# Side-chain replacements in an antibody Fv directed at a ribosome hibernation-promoting factor

The binder covers a largely helical surface of a betaproteobacterial ribosome hibernation-promoting factor of the HPF/YfiA family. Exposed aromatic and polar side chains lie along one helix, with charged residues and the N-terminus nearby. All structures and binding effects described here are predictions from computer-built interfaces, not measurements.

Target sequence: MMQLDIQTNGFSITEGIRHYTTQRMQFALDRNDGQIIHARVSLADINGPRGGIDKRCQINLALVGQNNIVIEDTEADLYVAIDRASGRCERTLVRRLERLRQHSHDSATIKLADEE

Starting Fv: VH: DVQLQESGPSLVKPSQTLSLTCSVTGDSISKRYWSWIRKFPGNRLEYMGYVYSNGDTSYNPSLKSRISITRDTSKNQYYLDLNSVTTEDTATYYCANWILRYWGQGTLVTVSA VL: DIVLTQSPATLSVTPGNSVSLSCRASQSIGLSVHWYQQKSHESPRLLIKFARSLLSGIPSRFSGSGSGTDFTLSINSVETEDFGMYFCQQSFIFNKTFGGGTKLEIK

This is the structural model for those sequences.
């Protein structure tokens, strides 16, 4: 697994939040980390004590040979923001890597057909 | 495909150290977390702890004074040492990744005089 | 530590019928519960992650529900290959803990 960088803005990270974020990201990236250069999770409390939808989770994955995946989710509850952002991150990553496999396979197939 | 395989003695005497090896194939153990779990007679599962490839560990508090989990990235292996065993340590021992998705086949270790 | 209580301990069912297995946590753990199947002489197999997310390759007759403290694994139309032990496991806080298991057996 590549190094996971967790940053916070507007609050101090607790060991519980660090553990939960790490667990979520390990599940999200489990099978697909060979194509990931690094992962950063940025957690923020945007509005403070006013409440509302003010906890943001941003995930940035740097990929080998592709544009980064950037996912952002803002919720009233930080754990919900982490849950939803990491879930979307996993689905986006899987779709991109599957398209890469398909593109590489299709290109090889087309090249063989052209040569015949 | 990641594959994990436990190896080590199947019989250990009380007061000795139980030592097991997990061999990982199909992927590198570098930059990953690796776990040990055991299953007692009667189907109770207990998480024992993990090691990260740089050597950092975290252990089940009930085992903290007796457990050591280490790794050798050049051999693509990681290890369990459980000191001062008693018959209560008789269990099937599993290696697994940190999220417990990929498991070894398990090895039964009996602690008996 | 977070205690996971599974019930019932044993569940007898005729193939074709549907069942639900319960896992209750001693404190709220959000969605941080995972479900495993273990058949005789096999290693545990992850079926469902984060309470509700079915892993790829797991039959759609398996589903999970719940959040907080009460979680359910459901098997719609049980097949003969489904018999075995089922465990819930929490990953909300370290140390990871397992429920005591439910044995699903043929009636």
């Amino acid at each position: 697994m590549m190094q996971l960088d967790i940053q916070t803005n507007g609050f101090s990270i607790t060991e519980g939040i660090r553990h939960y974020t790490t667990q979520r990201m390990q599940f999200a990236l489990d099978r697909n980390d060979g194509q990931i250069i690094h992962a950063r999770v940025s957690l923020a409390d945007i509005n403070g004590p006013r409440g509302g939808i003010d906890k943001r989770c941003q995930i940035n994955l740097a990929l080998v040979g592709q544009n980064n995946i950037v996912i952002e989710d803002t919720e009233a509850d930080l754990y919900v923001a982490i849950d939803r952002a990491s879930g979307r991150c996993e689905r986006t990553l899987v779709r991109r890597l599957e398209r890469l496999r398909q593109h590489s396979h299709d290109s090889a197939t087309i090249k063989l057909a052209d040569e015949e | 495909d990641v594959q994990l395989q436990e190896s080590g003695p199947s019989l250990v005497k009380p007061s000795q150290t139980l030592s097991l090896t997990c061999s990982v194939t199909g992927d590198s153990i570098s930059k990953r977390y690796w776990s040990w779990i055991r299953k007692f007679p009667g189907n109770r599962l207990e998480y024992m702890g993990y090691v990260y490839s740089n050597g950092d560990t975290s252990y089940n508090p009930s085992l903290k004074s007796r457990i050591s989990i280490t790794r050798d990235t050049s051999k693509n292996q990681y290890y369990l040492d459980l000191n001062s065993v008693t018959t209560e340590d008789t269990a099937t021992y599993y290696c697994a990744n940190w999220i417990l998705r990929y498991w070894g086949q398990g090895t039964l270790v009996t602690v008996s005089a | 530590d977070i205690v996971l209580t599974q019930s019932p301990a044993t569940l007898s069912v005729t193939p074709g019928n549907s069942v639900s297995l319960s896992c209750r946590a001693s404190q709220s753990i959000g969605l941080s519960v995972h479900w495993y199947q273990q058949k005789s002489h096999e290693s545990p197999r992850l079926l469902i992650k984060f309470a509700r997310s079915l892993l790829s390759g797991i039959p759609s007759r398996f589903s999970g529900s719940g959040s907080g403290t009460d979680f359910t694994l459901s098997i719609n139309s049980v097949e003969t290959e489904d018999f075995g032990m089922y465990f819930c496991q929490q990953s909300f806080i370290f140390n990871k803990t397992f429920g005591g298991g439910t044995k699903l057996e043929i009636k």

Numbering is sequential along each chain. Binder residues carry the prefix VH or VL, and unprefixed residues belong to the target.

In the starting model, VH W98 lies along H19, T22, Q23 and Q26. VH I99, VL H34, VL K49 and VL F50 surround F27, and salt bridges join VH R32 to D33 and VL K49 to E90. Each mutant is built from and compared with the current lead, initially the starting Fv.

## VH K31S + VL F50M + VL S91N + VL F92D

The mutant VH K31S + VL F50M + VL S91N + VL F92D is predicted to impair binding severely. In the lead, VH K31 rests against M1, VL F50 against R24 and F27, and VL F92 against Y20 and Y79, while VL S91 hydrogen-bonds to Q23. The mutant has no reliable modelled placement. Losing two aromatic rings may be costly, but the individual effects cannot be separated.

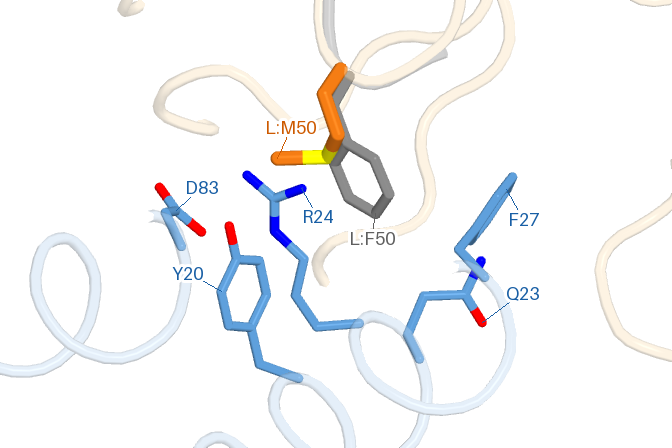
VL F50M is overlaid on the lead's pose near Q23, R24 and F27, with the old side chain gray, the new one orange and target residues blue. The close-ups each come from a single predicted structure, whose polar contacts are dashed; the description keeps to bonds found in a majority of the models.

## VH W98F + VH I99L + VL F92Y + VL I93T

Predicted binding is greatly reduced for VH W98F + VH I99L + VL F92Y + VL I93T. The CDR-H3 pair originally covers the helix from H19 to F27. In CDR-L3, VL F92 meets Y20 and Y79, and VL I93 grazes H19. Although the replacements are mostly conservative, the position of the mutant Fv is uncertain, so its contacts cannot explain the result.

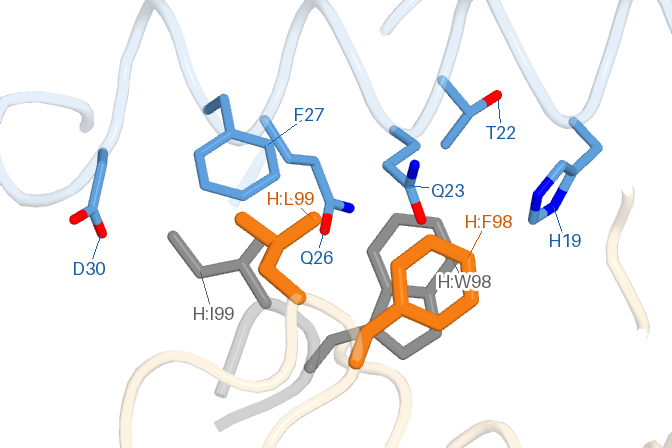
VH W98F and VH I99L are shown beside H19, T22, Q23, Q26 and F27.

## VL S32T + VL K49R + VL F50P + VL F92Y

VL S32T + VL K49R + VL F50P + VL F92Y is expected to reduce affinity sharply. In the lead, framework residue VL K49 touches F27 and pairs with E90, VL F50 covers R24 and F27, and VL S32 and VL F92 lie near Y20. No dependable pose emerges for the mutant. Proline removes a ring and constrains the CDR-L2 backbone, a plausible but untested cause. The starting Fv remains the lead.

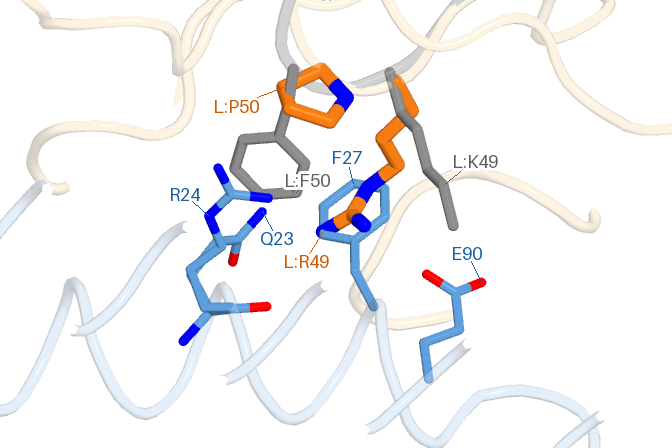
VL K49R and VL F50P are overlaid on the lead's pose near R24, F27 and E90.

## VL G30R

The single replacement VL G30R is predicted to stabilize the complex substantially. Glycine at this CDR-L1 position makes no persistent target contact, whereas arginine forms a salt bridge with D77 and lies against Y79. Its long, cationic side chain appears well suited to an acid next to an aromatic ring. A hydrogen bond from VH Y102 to D30 also appears. This mutant becomes the current lead.

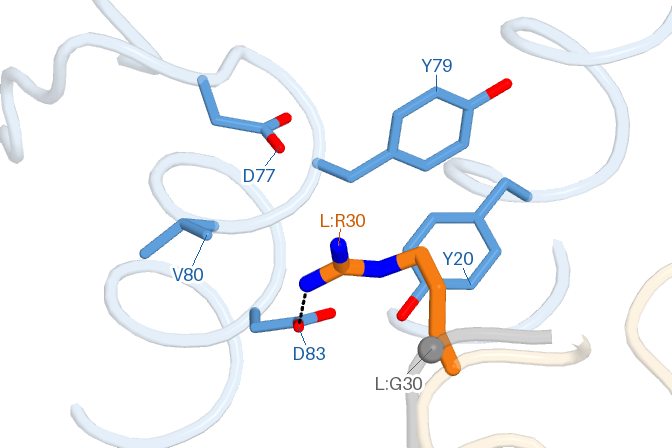
VL G30R is shown with Y20, D77, Y79, V80 and D83.

## VH D27W + VH R32H + VH W98Q + VL I93Q

With VH D27W + VH R32H + VH W98Q + VL I93Q, predicted binding is essentially unchanged. VH W27 reaches D30, R31 and D33, where the aspartate had no steady contact, and VH H32 exchanges the D33 salt bridge for a hydrogen bond. VH Q98 only brushes Q23 and Q26, giving up most of the tryptophan's coverage. VL Q93 stays marginal at H19, and VL F92 loses Y20. Gains and losses may cancel, and the lead is retained.

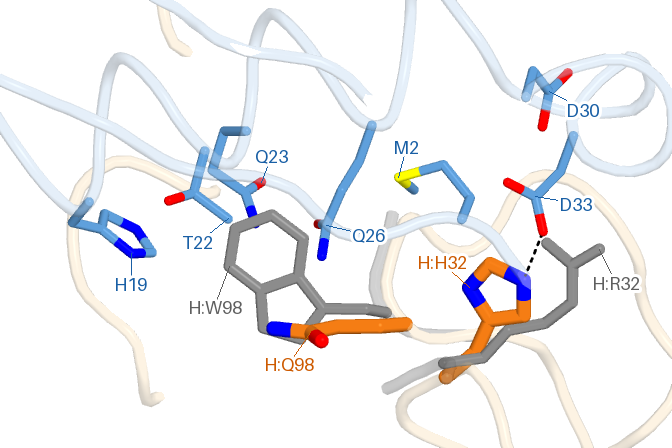
VH W98Q and VH R32H are shown with H19, Q23, Q26, D30 and D33.

## VH K31R

VH K31R leaves predicted affinity about the same. In the current lead, this CDR-H1 lysine touches M2, while the arginine touches M1. Either long, basic side chain seems acceptable at the target's N-terminus. The hydrogen bond from VH Y102 to D30 disappears without evident cost. The replacement is not carried forward.

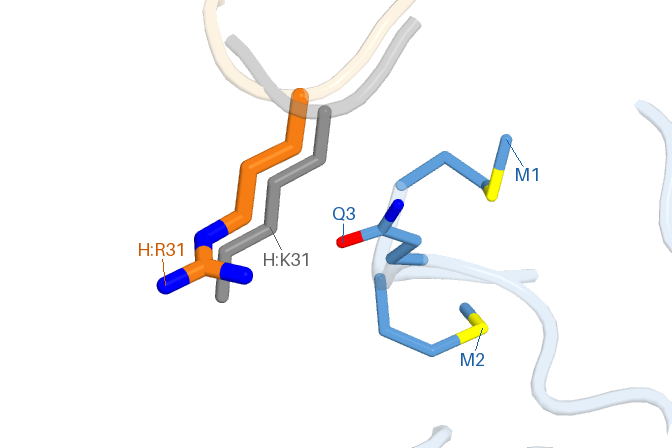
VH K31R is shown beside M1, M2 and Q3.

## VH R32E

The charge reversal VH R32E is predicted to impair binding. Glutamate keeps the contact with M1, but puts a negative charge beside D33, where arginine formed a salt bridge. Repulsion in place of attraction probably accounts for the loss, which a new contact between VH I99 and D30 does not offset. The lead keeps its arginine.

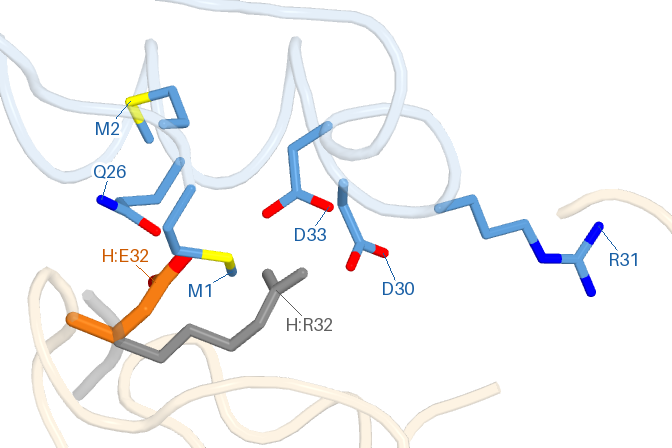
VH R32E is shown with M1, D30, R31 and D33.

## VL F94H

Predicted binding is little changed by VL F94H. The CDR-L3 phenylalanine only skims H19, whereas histidine sits more fully against it and hydrogen-bonds to E15. These additions lie at the rim of the interface, where competition from water may limit their value. The lead stays as it is.

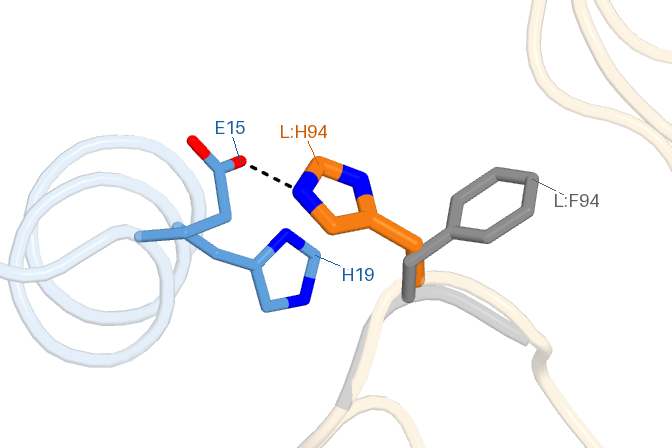
VL F94H is shown with E15 and H19.

## VH G26H + VH W98F + VL R30S + VL F50R

The combination VH G26H + VH W98F + VL R30S + VL F50R is predicted to destabilize the complex markedly. VL S30 gives up D77 and Y79 and only grazes D83. VL R50 gains a salt bridge with D83, but loses Q23 and F27 and brings positive charge close to R24. VH F98 no longer reaches H19, and VL S91 loses a backbone hydrogen bond to that residue. VH position 26 makes no lasting contact in either form.

Removing the arginine that helped on its own probably contributes, though no replacement is isolated here and none is kept.

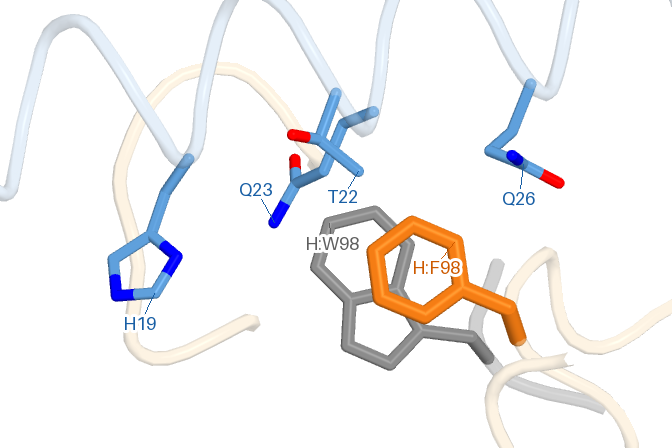
VH W98F is shown with H19, T22, Q23 and Q26.

## VH Y102K + VL H34W + VL S91Q + VL I93L

VH Y102K + VL H34W + VL S91Q + VL I93L is expected to reduce affinity greatly. In the lead, VH Y102 meets D30 and R31, VL H34 touches F27, VL S91 hydrogen-bonds to H19 and Q23, and VL I93 is peripheral. The mutant cannot be placed on the target with confidence. Larger side chains at VL positions 34 and 91 may crowd the helix, but this remains conjecture.

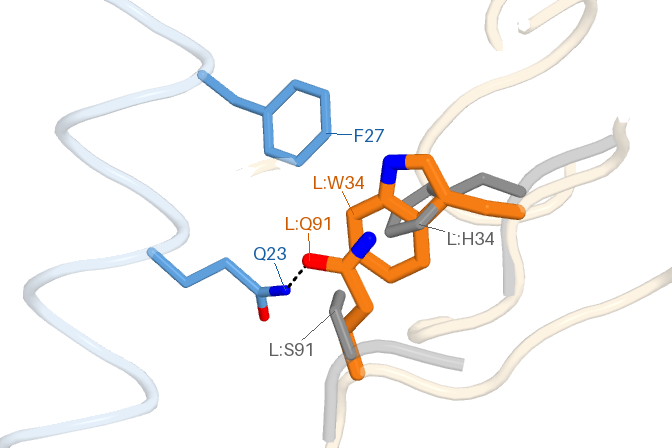
VL S91Q and VL H34W are shown with Q23 and F27.

## VL F94Y

For VL F94Y, predicted binding is about equal to that of the lead. Tyrosine makes fuller contact with H19 than phenylalanine does. As with histidine, the closer approach brings no clear benefit, which suggests a tolerant position. The replacement is not adopted.

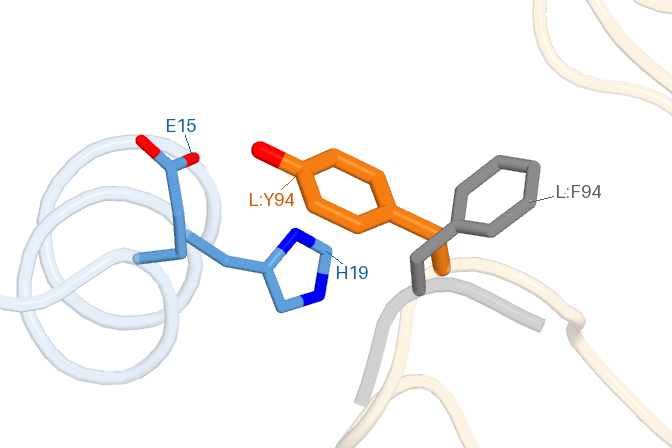
VL F94Y is shown with E15 and H19.

## VH R32K + VL L31S + VL I93T + VL F94E

The mutant VH R32K + VL L31S + VL I93T + VL F94E is predicted to improve binding. VH K32 preserves the D33 salt bridge but releases M1. VL T93 forms a backbone hydrogen bond with H19, which isoleucine only brushed. VL S31 drops slight contacts with R24 and D83, and VL E94 remains marginal at H19.

Elsewhere, VH I99 gains contact with D30, VH R101 with R31 and VL R30 with Y20, while VH Y102 loses its hydrogen bond. Polar residues in place of underused hydrophobic ones may let the Fv settle better, although no single replacement can be credited. All four are carried forward in the new lead.

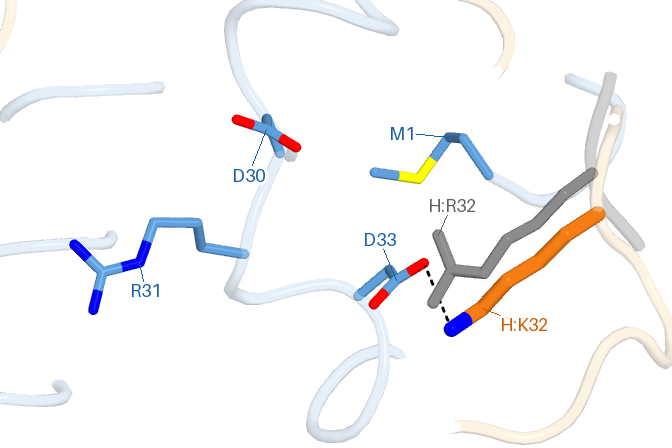
VH R32K is shown with M1, D30, R31 and D33.

## VL K96M

Predicted binding is reduced by VL K96M. This CDR-L3 lysine has no steady target contact, and methionine only skims H19 and Q23. VL E94 gains contact with H19, but VL R30 loses Y20, and Q23 loses both its hydrogen bond from VL S32 and its contact with VL F50. The lysine may therefore help position its neighbours, and it is retained.

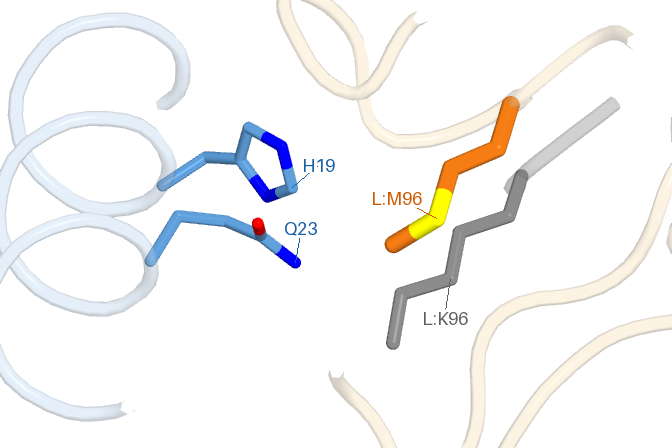
VL K96M is shown with H19 and Q23.

## VH S30A

VH S30A has no appreciable effect on predicted affinity. Neither serine nor alanine at this CDR-H1 position engages the target, so the hydroxyl appears dispensable. The current lead is unchanged.

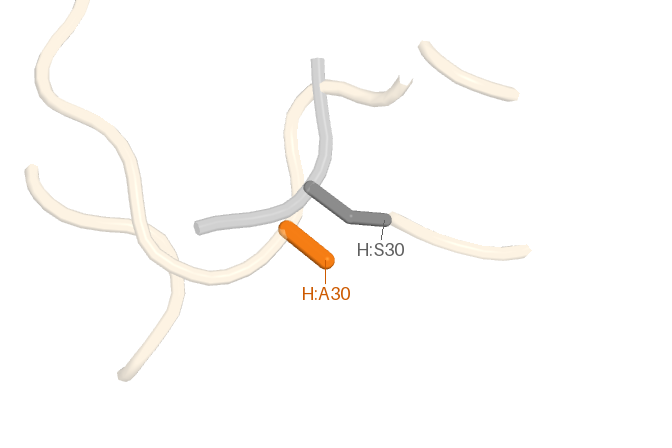
VH S30A is shown with no target residue close enough to be drawn.

## VH I99L

VH I99L is predicted to impair binding severely. Leucine touches the same residues as isoleucine: Q26, F27 and D30. Elsewhere, VL R30 loses Y20 and VL S32 loses its hydrogen bond to Q23, while VH D27 moves away from the like-charged D33. These shifts do not readily explain so large an effect. The β-branched isoleucine may set the shape of CDR-H3 against the helix, and it is kept. The same replacement could have contributed to the earlier loss in the mutant containing it.

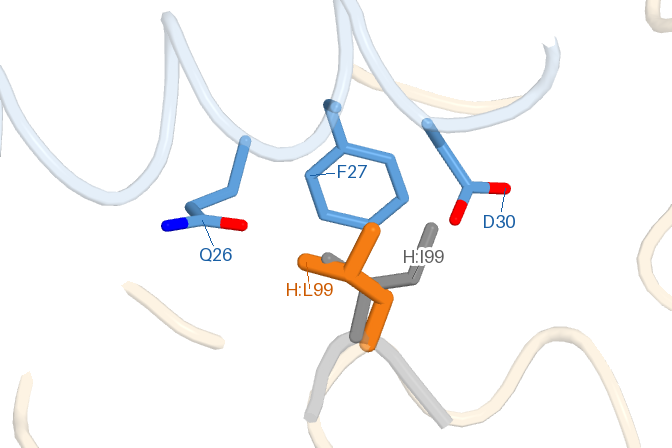
VH I99L is shown with Q26, F27 and D30.

## The final design and the target's preferences

The best design is VH R32K + VL G30R + VL L31S + VL I93T + VL F94E. Its interface is modelled with confidence, and its predicted binding is greatly improved over that of the starting Fv.

Final Fv: VH: DVQLQESGPSLVKPSQTLSLTCSVTGDSISKKYWSWIRKFPGNRLEYMGYVYSNGDTSYNPSLKSRISITRDTSKNQYYLDLNSVTTEDTATYYCANWILRYWGQGTLVTVSA VL: DIVLTQSPATLSVTPGNSVSLSCRASQSIRSSVHWYQQKSHESPRLLIKFARSLLSGIPSRFSGSGSGTDFTLSINSVETEDFGMYFCQQSFTENKTFGGGTKLEIK

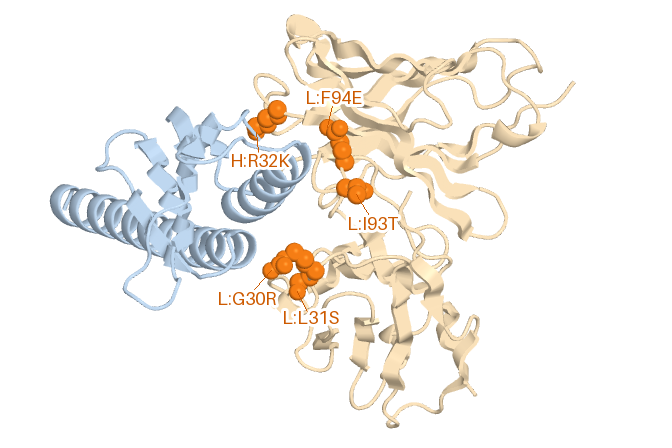
The final complex is shown with the target pale blue, the binder pale orange and side chains that differ from the start as orange spheres.

The predictions favor close coverage of the H19–F27 helix, flanked by basic residues that reach the target's acids. The clearest single-replacement evidence supports arginine at VL 30 for D77 and Y79, and isoleucine at VH 99 against Q26 and F27. Arginine or lysine suits VH 32 opposite D33, and lysine at VL 96 appears to help indirectly.

The modelled interface also uses aromatic rings at VH 98, VL 34, VL 50 and VL 92, hydrogen bonds from small polar residues at VL 32, 91 and 93, and salt bridges from VL K49 to E90 and VH R101 to D30. None of these positions is tested alone, and VH W98 can be lost without net cost in one combination. VH 30, VH 31 and VL 94 tolerate the replacements tried.

The predictions argue against an acid at VH 32, leucine at VH 99 and methionine at VL 96. They also disfavor most mutants that alter several residues around Q23 and F27 at once, even when the replacements look conservative.